# Reading a nanobody interface on a YolD-like protein

The target, a YolD-like family protein from Paenibacillaceae (possibly one domain of it): MEELGNQLFEAREEGAEIFLTVWGMDEQVRGRISNMDPRTRLVHVECDGDTLKVPYLDIMNVESPRD

The starting binder, a 126-residue nanobody: QVQLQESGGGLVQAGGSLRLSCAASGGSISRYRMAWFRQAPGKAREFAAGISWDGDITDYEDSVKGRFTISRDNAKNTMYLQMNSLKPEDTAVYYCAAVWTALSSILARDDEYDYWGKGTQVTVSS

Predicted structure:
């Protein structure tokens, strides 16, 4: 939805570390968004010195680490 | 960073079999979707087989279905490609590839993979 999409866009623009809740994953993903690719609909998350590619539609929630 | 190295390639007669291995170092493969790609002389590198992180989902290019079997052993940090009933058109350099993704489907495009081996040559003679 637009609210979640706006949160992701802002987090990327700020270089903010975030927690993502992703459908089908047991644990939240903690990282920074490096790319939001509209053609593939994948969000690239930098985590643990690696890159995780997450389908935009599978992102259920985004949070700050301290809240 | 995971580093991938293929082995098991070689020269084989048509109808024969080979088993390729893709050994990983510098990290565990247990989080990655993995695949075998191949590049025949004068052609683009193309998807041959793919496998999910836990091995439960596999997919194959139509021309290799029923002849090739992809598998993985996460405890040994290794992926395999069993190639049976080999044909001259299977002649190619075979590459293993890996990516960390939350996608549920097998990825068939080479630009979707982040880690690559250096390749191993398979030559199938008539």
């Amino acid at each position: 939805m637009e609210e979640l999409g706006n949160q992701l866009f802002e987090a990327r623009e700020e270089g903010a570390e975030i927690f993502l809740t992703v459908w089908g994953m047991d644990e939240q993903v903690r990282g920074r968004i490096s790319n939001m690719d509209p053609r593939t609909r994948l969000v690239h998350v930098e985590c643990d010195g690696d890159t995780l590619k997450v389908p935009y539609l599978d992102i259920m929630n985004v949070e700050s680490p301290r809240d | 960073q995971v580093q991938l190295q293929e082995s098991g390639g070689g020269l084989v007669q048509a109808g024969g079999s080979l088993r390729l291995s893709c050994a990983a170092s510098g990290g565990s493969i247990s989080r990655y979707r993995m695949a075998w790609f191949r590049q025949a002389p004068g052609k683009a590198r193309e998807f041959a087989a793919g496998i999910s992180w836990d091995g439960d989902i596999t997919d194959y290019e139509d021309s290799v279905k029923g002849r090739f079997t992809i598998s993985r052993d996460n405890a040994k940090n290794t992926m395999y490609l069993q190639m049976n009933s080999l044909k001259p058109e299977d002649t190619a350099v075979y590459y293993c590839a890996a990516v960390w993704t939350a996608l549920s489907s097998i990825l068939a495009r080479d630009d979707e993979y982040d880690y690559w081996g250096k390749g191993t040559q398979v030559t199938v003679s008539s």

The site centers on the target strand from D50 to P55. The binder's CDR3 forms backbone hydrogen bonds with target K53, while CDR1 meets target D50. Numbering is sequential along each chain, with no antibody scheme applied.

Nothing here is measured: all structures and binding effects are computational predictions. Each mutant is built on the baseline, the best design so far, and compared with it. Replacements are always in the binder.

## CDR3 along the target strand

The first mutant combines D111Y and D114Q. Binder D111 grazes target K53, and D114 forms a salt bridge with it. For this variant, binding probably deteriorates sharply. No reliable pose emerges, so the new contacts are unknown. Two negative charges go and a bulky ring arrives, but we cannot tell which change matters.

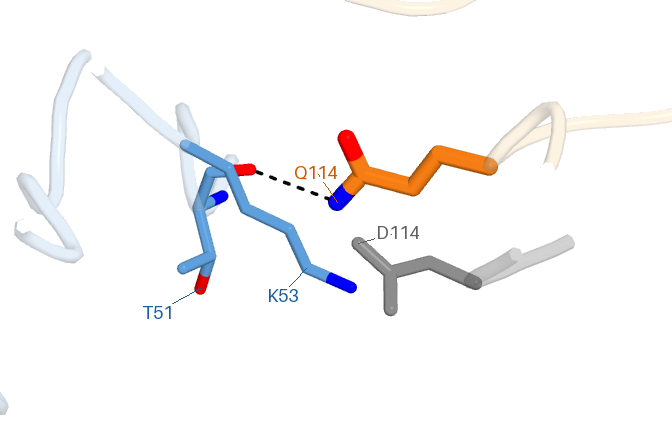
D114Q beside target T51 and K53, with the old side chain gray, the new one orange and target residues blue, as in all close-ups. These views use one predicted model apiece and draw its polar contacts as dashes; only those that persist from model to model count as bonds in the text.

Next come W100T and D114E. Binder W100 lies against target C47, D50, T51 and L52 and shares a backbone hydrogen bond with target K53, the partner of D114. I'd call this pair a heavy predicted loser, with no trustworthy pose. Glutamate keeps the charge, whereas threonine gives up a broad ring, so position 100 is the likelier cause.

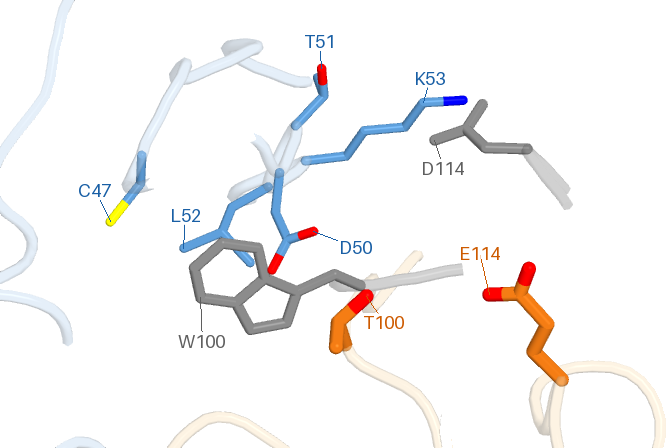
W100T and D114E with target C47, D50, T51, L52 and K53.

W100Y alone changes the ring that covers target C47 and D50 through L52. Relative to the baseline, it makes the predicted interaction much weaker, and the binder cannot be placed with confidence. Being aromatic is evidently not enough: the patch seems to suit the size and shape of tryptophan's indole.

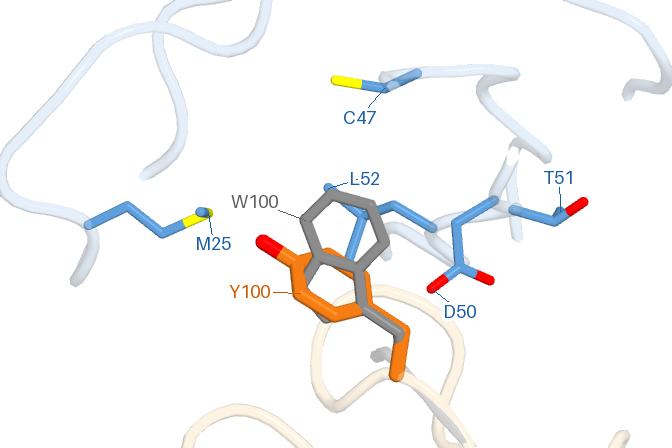
W100Y, overlaid on the earlier pose, with target M25, C47, D50, T51 and L52.

## Charges and flanking loop positions

Consider S104R with E112D. Binder S104 has no steady target contact, and E112 only brushes target K53. Here is the prediction: binding is far up. R104 forms a salt bridge with target D58, while D112 makes no steady contact in this model. Arginine's reach to a new acidic partner plausibly explains the gain, though the replacements are not separated. Both enter the baseline.

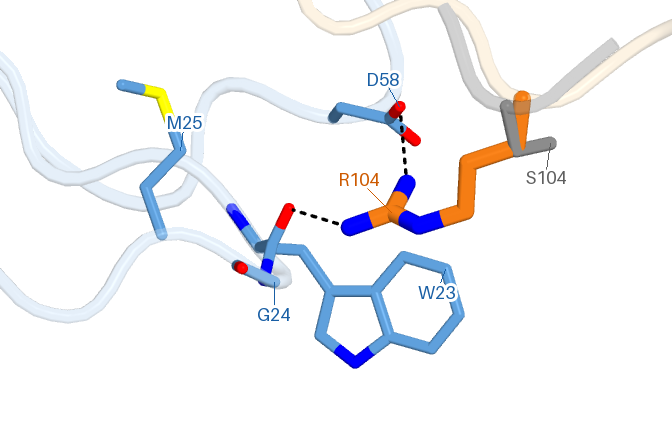
S104R with target W23, G24, M25 and D58.

R31S and R104S replace the binder arginines that pair with target D50 and D58, respectively. If tested, this mutant should come out far behind the baseline. Its pose is uncertain. Serine is too short and lacks the charge to sustain either bridge, but the loss cannot be divided between them.

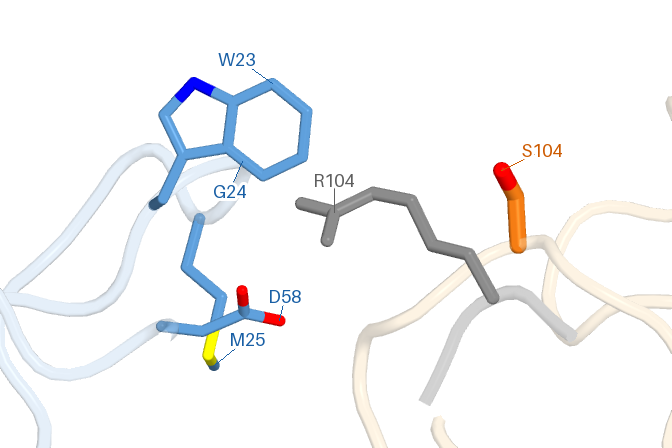
R104S, overlaid on the earlier pose, with target W23, G24, M25 and D58.

T101Y replaces a threonine that rests against target K53 and hydrogen-bonds to its backbone. Binding probably deteriorates greatly, and no dependable pose is found. Threonine likely suits this spot by holding a hydroxyl close to the main chain, which tyrosine's long ring cannot do.

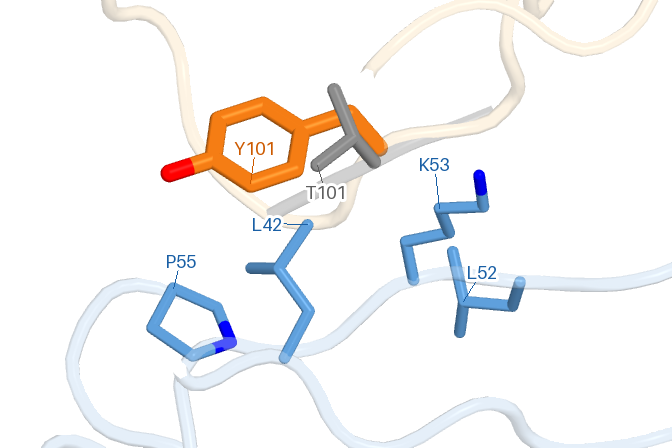
T101Y with target L42, L52, K53 and P55.

Now take W53K and A102L. Binder W53, in CDR2, has no steady target contact; A102 touches target V54 and bonds backbone to backbone with target K53. I'd call the pair a predicted winner. The new lysine also stays off the target, but L102 keeps alanine's contacts and adds target V22, M25 and L52. Fuller coverage of this hydrophobic patch may be the reason, although the lysine could contribute indirectly. Both are carried forward.

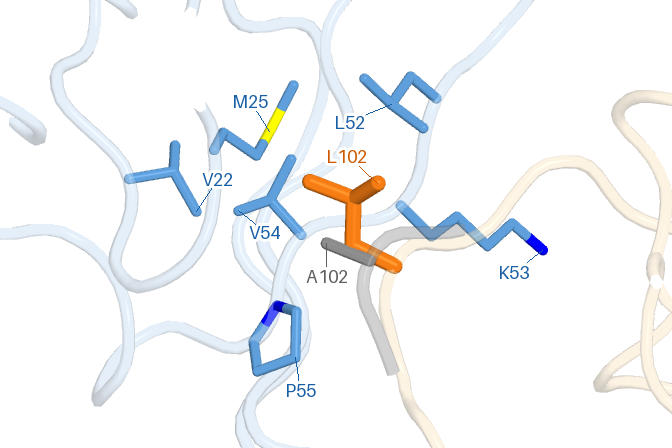
A102L with target V22, M25, L52, K53, V54 and P55.

## The surface around target D50 and L52

W100R puts a positive charge in place of the indole lying across target C47, D50, T51 and L52. Relative to the baseline, the modelled interaction is much weaker. R100 keeps the backbone bond and the L52 contact and forms a salt bridge with D50, but leaves C47 and T51. Binder R31 loses its own bridge to D50, and binder Y115 no longer rests against that residue. The new ion pair seems merely to displace an existing one while sacrificing packing.

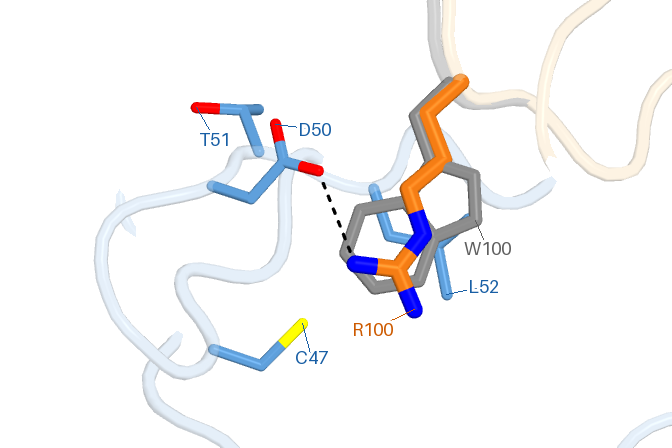
W100R with target C47, D50, T51 and L52.

W100N tries a small amide on the same tryptophan-covered patch. The computed call: binding is down, though less steeply than with arginine. N100 hydrogen-bonds to target D50 and keeps the L52 contact and backbone bond. Contacts with target C47 and T51 disappear, as does binder Y115's packing against D50. A polar bond apparently cannot repay the lost ring surface.

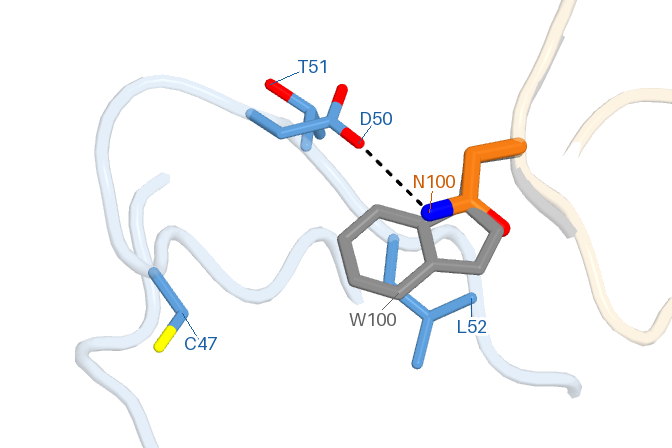
W100N with target C47, D50, T51 and L52.

## From CDR1 to the middle of CDR3

R33Q changes a CDR1 arginine with no steady target contact. If tested, it should come out ahead of the baseline. Q33 makes no steady contact either. Elsewhere, binder L107 now meets target L42, and binder D112 sits near the like-charged target D37. These shifts do not clearly explain the gain, which may be indirect. Q33 joins the baseline.

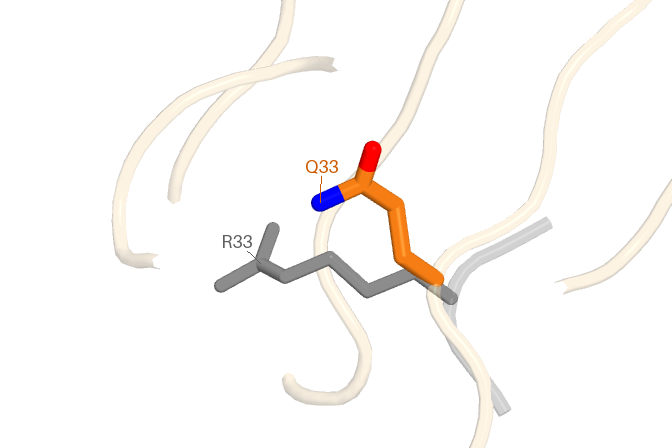
R33Q, with no target residue close enough to be drawn.

L103I alters the leucine nestled against target L42 and P55. Binding probably persists about unchanged. Isoleucine reaches the same partners, suggesting that hydrophobic bulk matters more here than branching. The baseline keeps leucine.

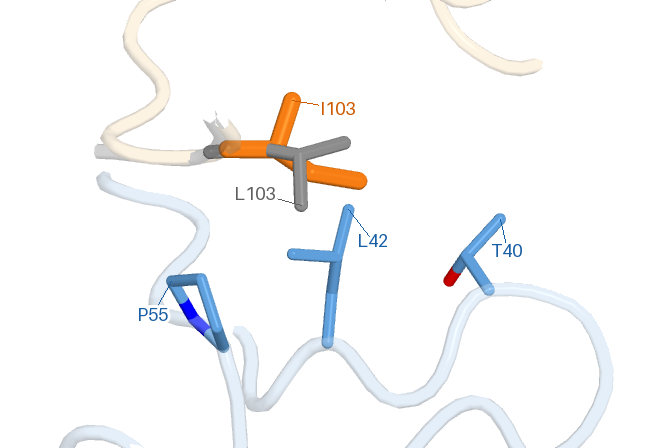
L103I with target T40, L42 and P55.

Y115I replaces a tyrosine that both leans on target D50 and hydrogen-bonds to it. I'd call it neutral for predicted binding, and it is not adopted. I115 has no steady target contact. Even a convincing hydrogen bond can be dispensable, perhaps because binder R31, Y32 and W100 already engage D50.

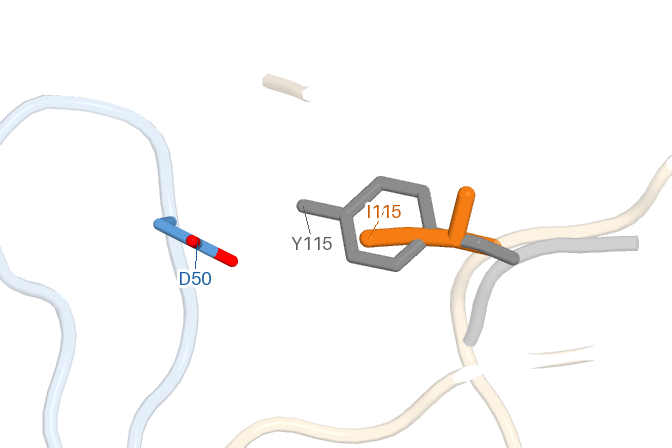
Y115I with target D50.

L102A and L103G shrink neighboring leucines, the first now touching target L52 and V54, the second L42 and P55. Relative to the baseline, the predicted interaction is much weaker. A102 retains V54 and the backbone bond, but G103 only skims target K53 and P55, and binder T101 loses its packing against K53. Less hydrophobic cover and a more flexible loop are both plausible causes.

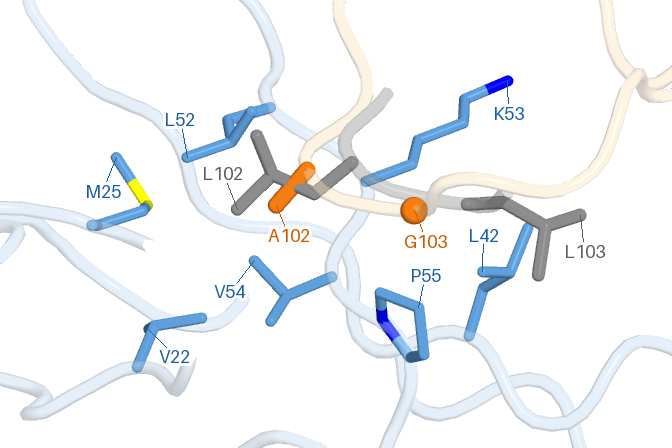
L102A and L103G with target V22, M25, L42, L52, K53, V54 and P55.

Next, L102Q accompanies R109Y. Binder L102 contacts target L52 and V54, while R109 lies against the like-charged target R39. The prediction: binding is flat, so the baseline stands. Q102 keeps its backbone bond and contacts target M25 instead, and Y109 still touches R39. Position 102 may not strictly need a hydrophobe, or relief of charge repulsion may offset a loss there.

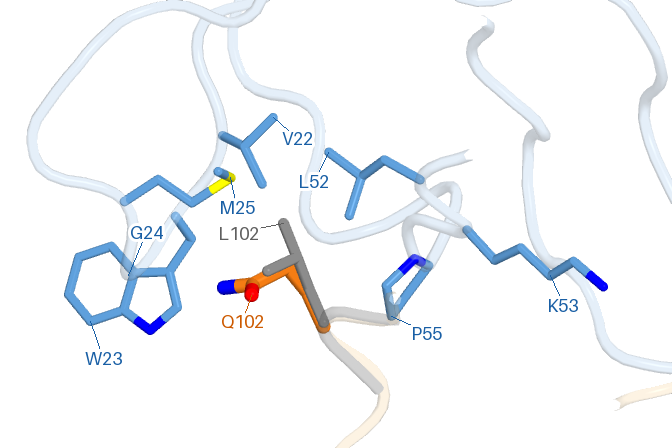
L102Q with target V22, W23, G24, M25, L52, K53 and P55.

## Polar contacts and the interface rim

Y32F and T101D replace two hydroxyl-bearing residues: binder Y32 hydrogen-bonds to target D50, and T101 to the backbone of target K53. If tested, this mutant should land far behind the baseline. The prediction settles on no credible pose. Either replacement could be responsible, although the result with T101Y already suggests that threonine is hard to replace.

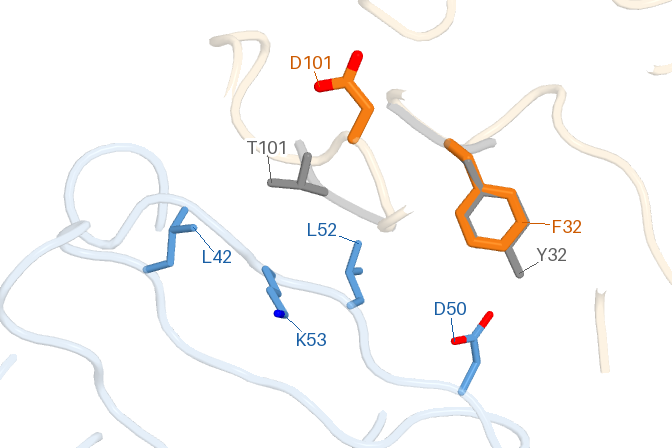
T101D and Y32F, overlaid on the earlier pose, with target L42, D50, L52 and K53.

D114G removes the side chain that forms a salt bridge with target K53. Binding probably stays about the same, and the baseline keeps aspartate. G114 makes no steady contact, so the bridge appears to contribute little in this background. That shifts suspicion toward D111Y and W100T in the first two mutants.

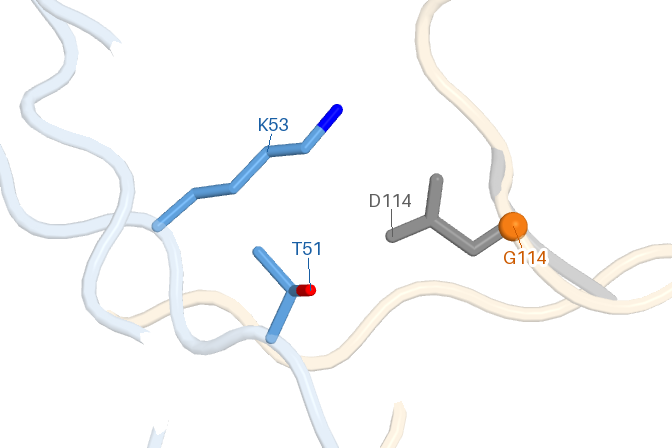
D114G with target T51 and K53.

R109A and Y115F change the binder residues beside target R39 and D50, respectively. I'd call the pair neutral in the predictions, so neither is kept. A109 hardly reaches R39, and F115 rests on D50 without a hydrogen bond. Both positions look tolerant, consistent with their earlier variants.

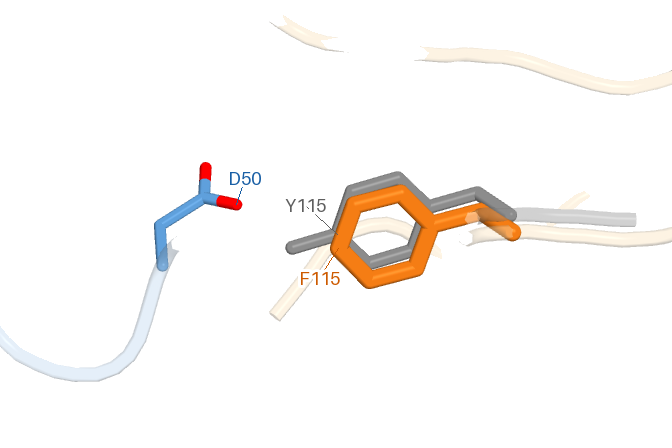
Y115F with target D50.

L103P comes with Y115M, replacing the leucine against target L42 and P55 and the tyrosine bonded to target D50. Relative to the baseline, the computed interaction is much weaker. P103 only grazes target M25, and M115 has no steady contact. Binder L102 trades target L52 for V22 and P55 and loses its backbone bond to target K53. Binder R31 gains a bridge to target D48, while R109 leaves target R39. Since position 115 tolerates other changes, proline probably distorts the loop and disrupts its pairing with the strand.

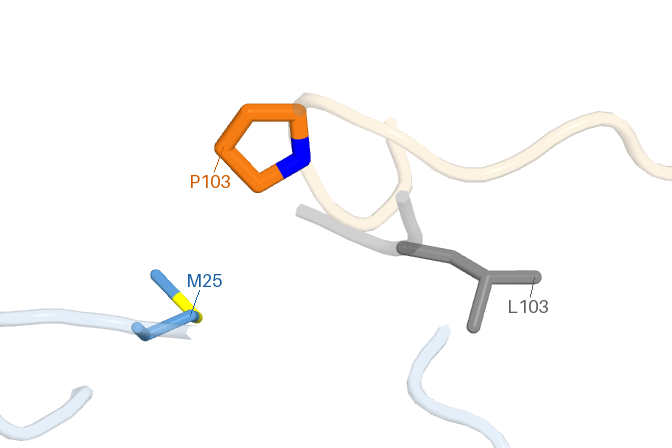
L103P beside target M25, with the old binder overlaid on the new pose.

R31K is paired with D112Q. Binder R31 forms a salt bridge with target D50. In the current baseline, D112 bridges to target R39, sits near target D37 and makes a backbone hydrogen bond to target K53. The computed call: binding is far down. K31 keeps its bridge. Q112 keeps the hydrogen bond and touches target T40 but loses the R39 bridge, and binder L103 leaves target L42. The missing negative charge is a reasonable suspect, though lysine may also be an imperfect substitute for arginine.

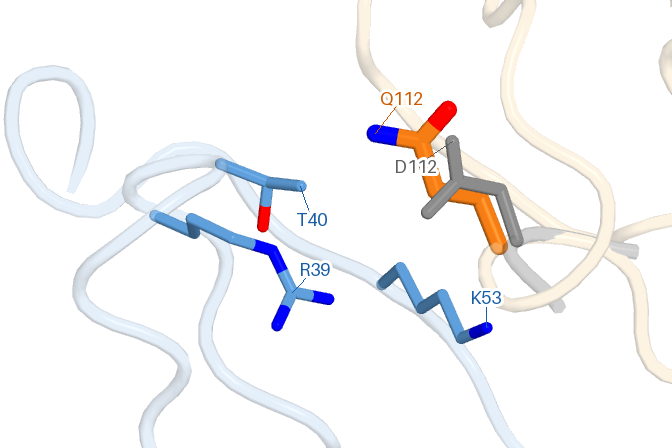
D112Q with target R39, T40 and K53.

## What this target wants

The best design carries R33Q, W53K, A102L, S104R and E112D. It has a confidently modelled interface and is predicted to bind far better than the start.

Its sequence: QVQLQESGGGLVQAGGSLRLSCAASGGSISRYQMAWFRQAPGKAREFAAGISKDGDITDYEDSVKGRFTISRDNAKNTMYLQMNSLKPEDTAVYYCAAVWTLLRSILARDDDYDYWGKGTQVTVSS

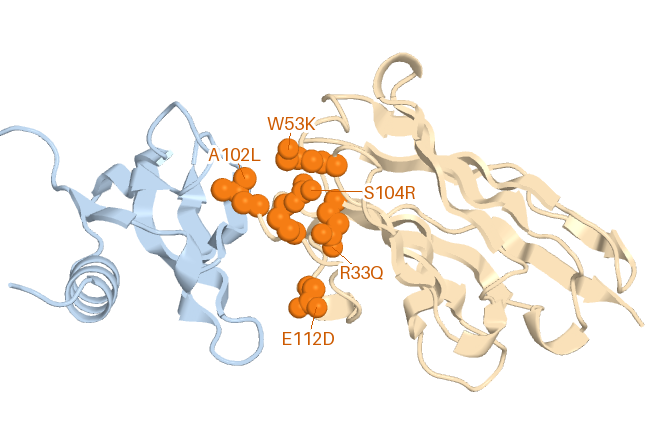
The final complex, with the target pale blue, the binder pale orange and side chains that differ from the start as orange spheres.

The predictions favor a CDR3 paired with the backbone of target K53. Along it, they favor tryptophan at binder position 100 over target C47 and L52, threonine at 101, and leucine or isoleucine at 103 against target L42 and P55. Leucine suits position 102, although glutamine is tolerated alongside R109Y.

Around this core, they favor keeping binder R31 and Y32 facing target D50, an aspartate at 112 near target R39, and arginine at 104. All of these were changed only in pairs, and R104's bridge to target D58 is not a steady contact in the final model. Glutamine is favored over arginine at binder position 33 despite making no contact, while positions 109, 114 and 115 appear forgiving.

The predictions argue against trading the indole at 100 for a smaller or polar group, putting a large ring at 101, or placing glycine or proline at 103.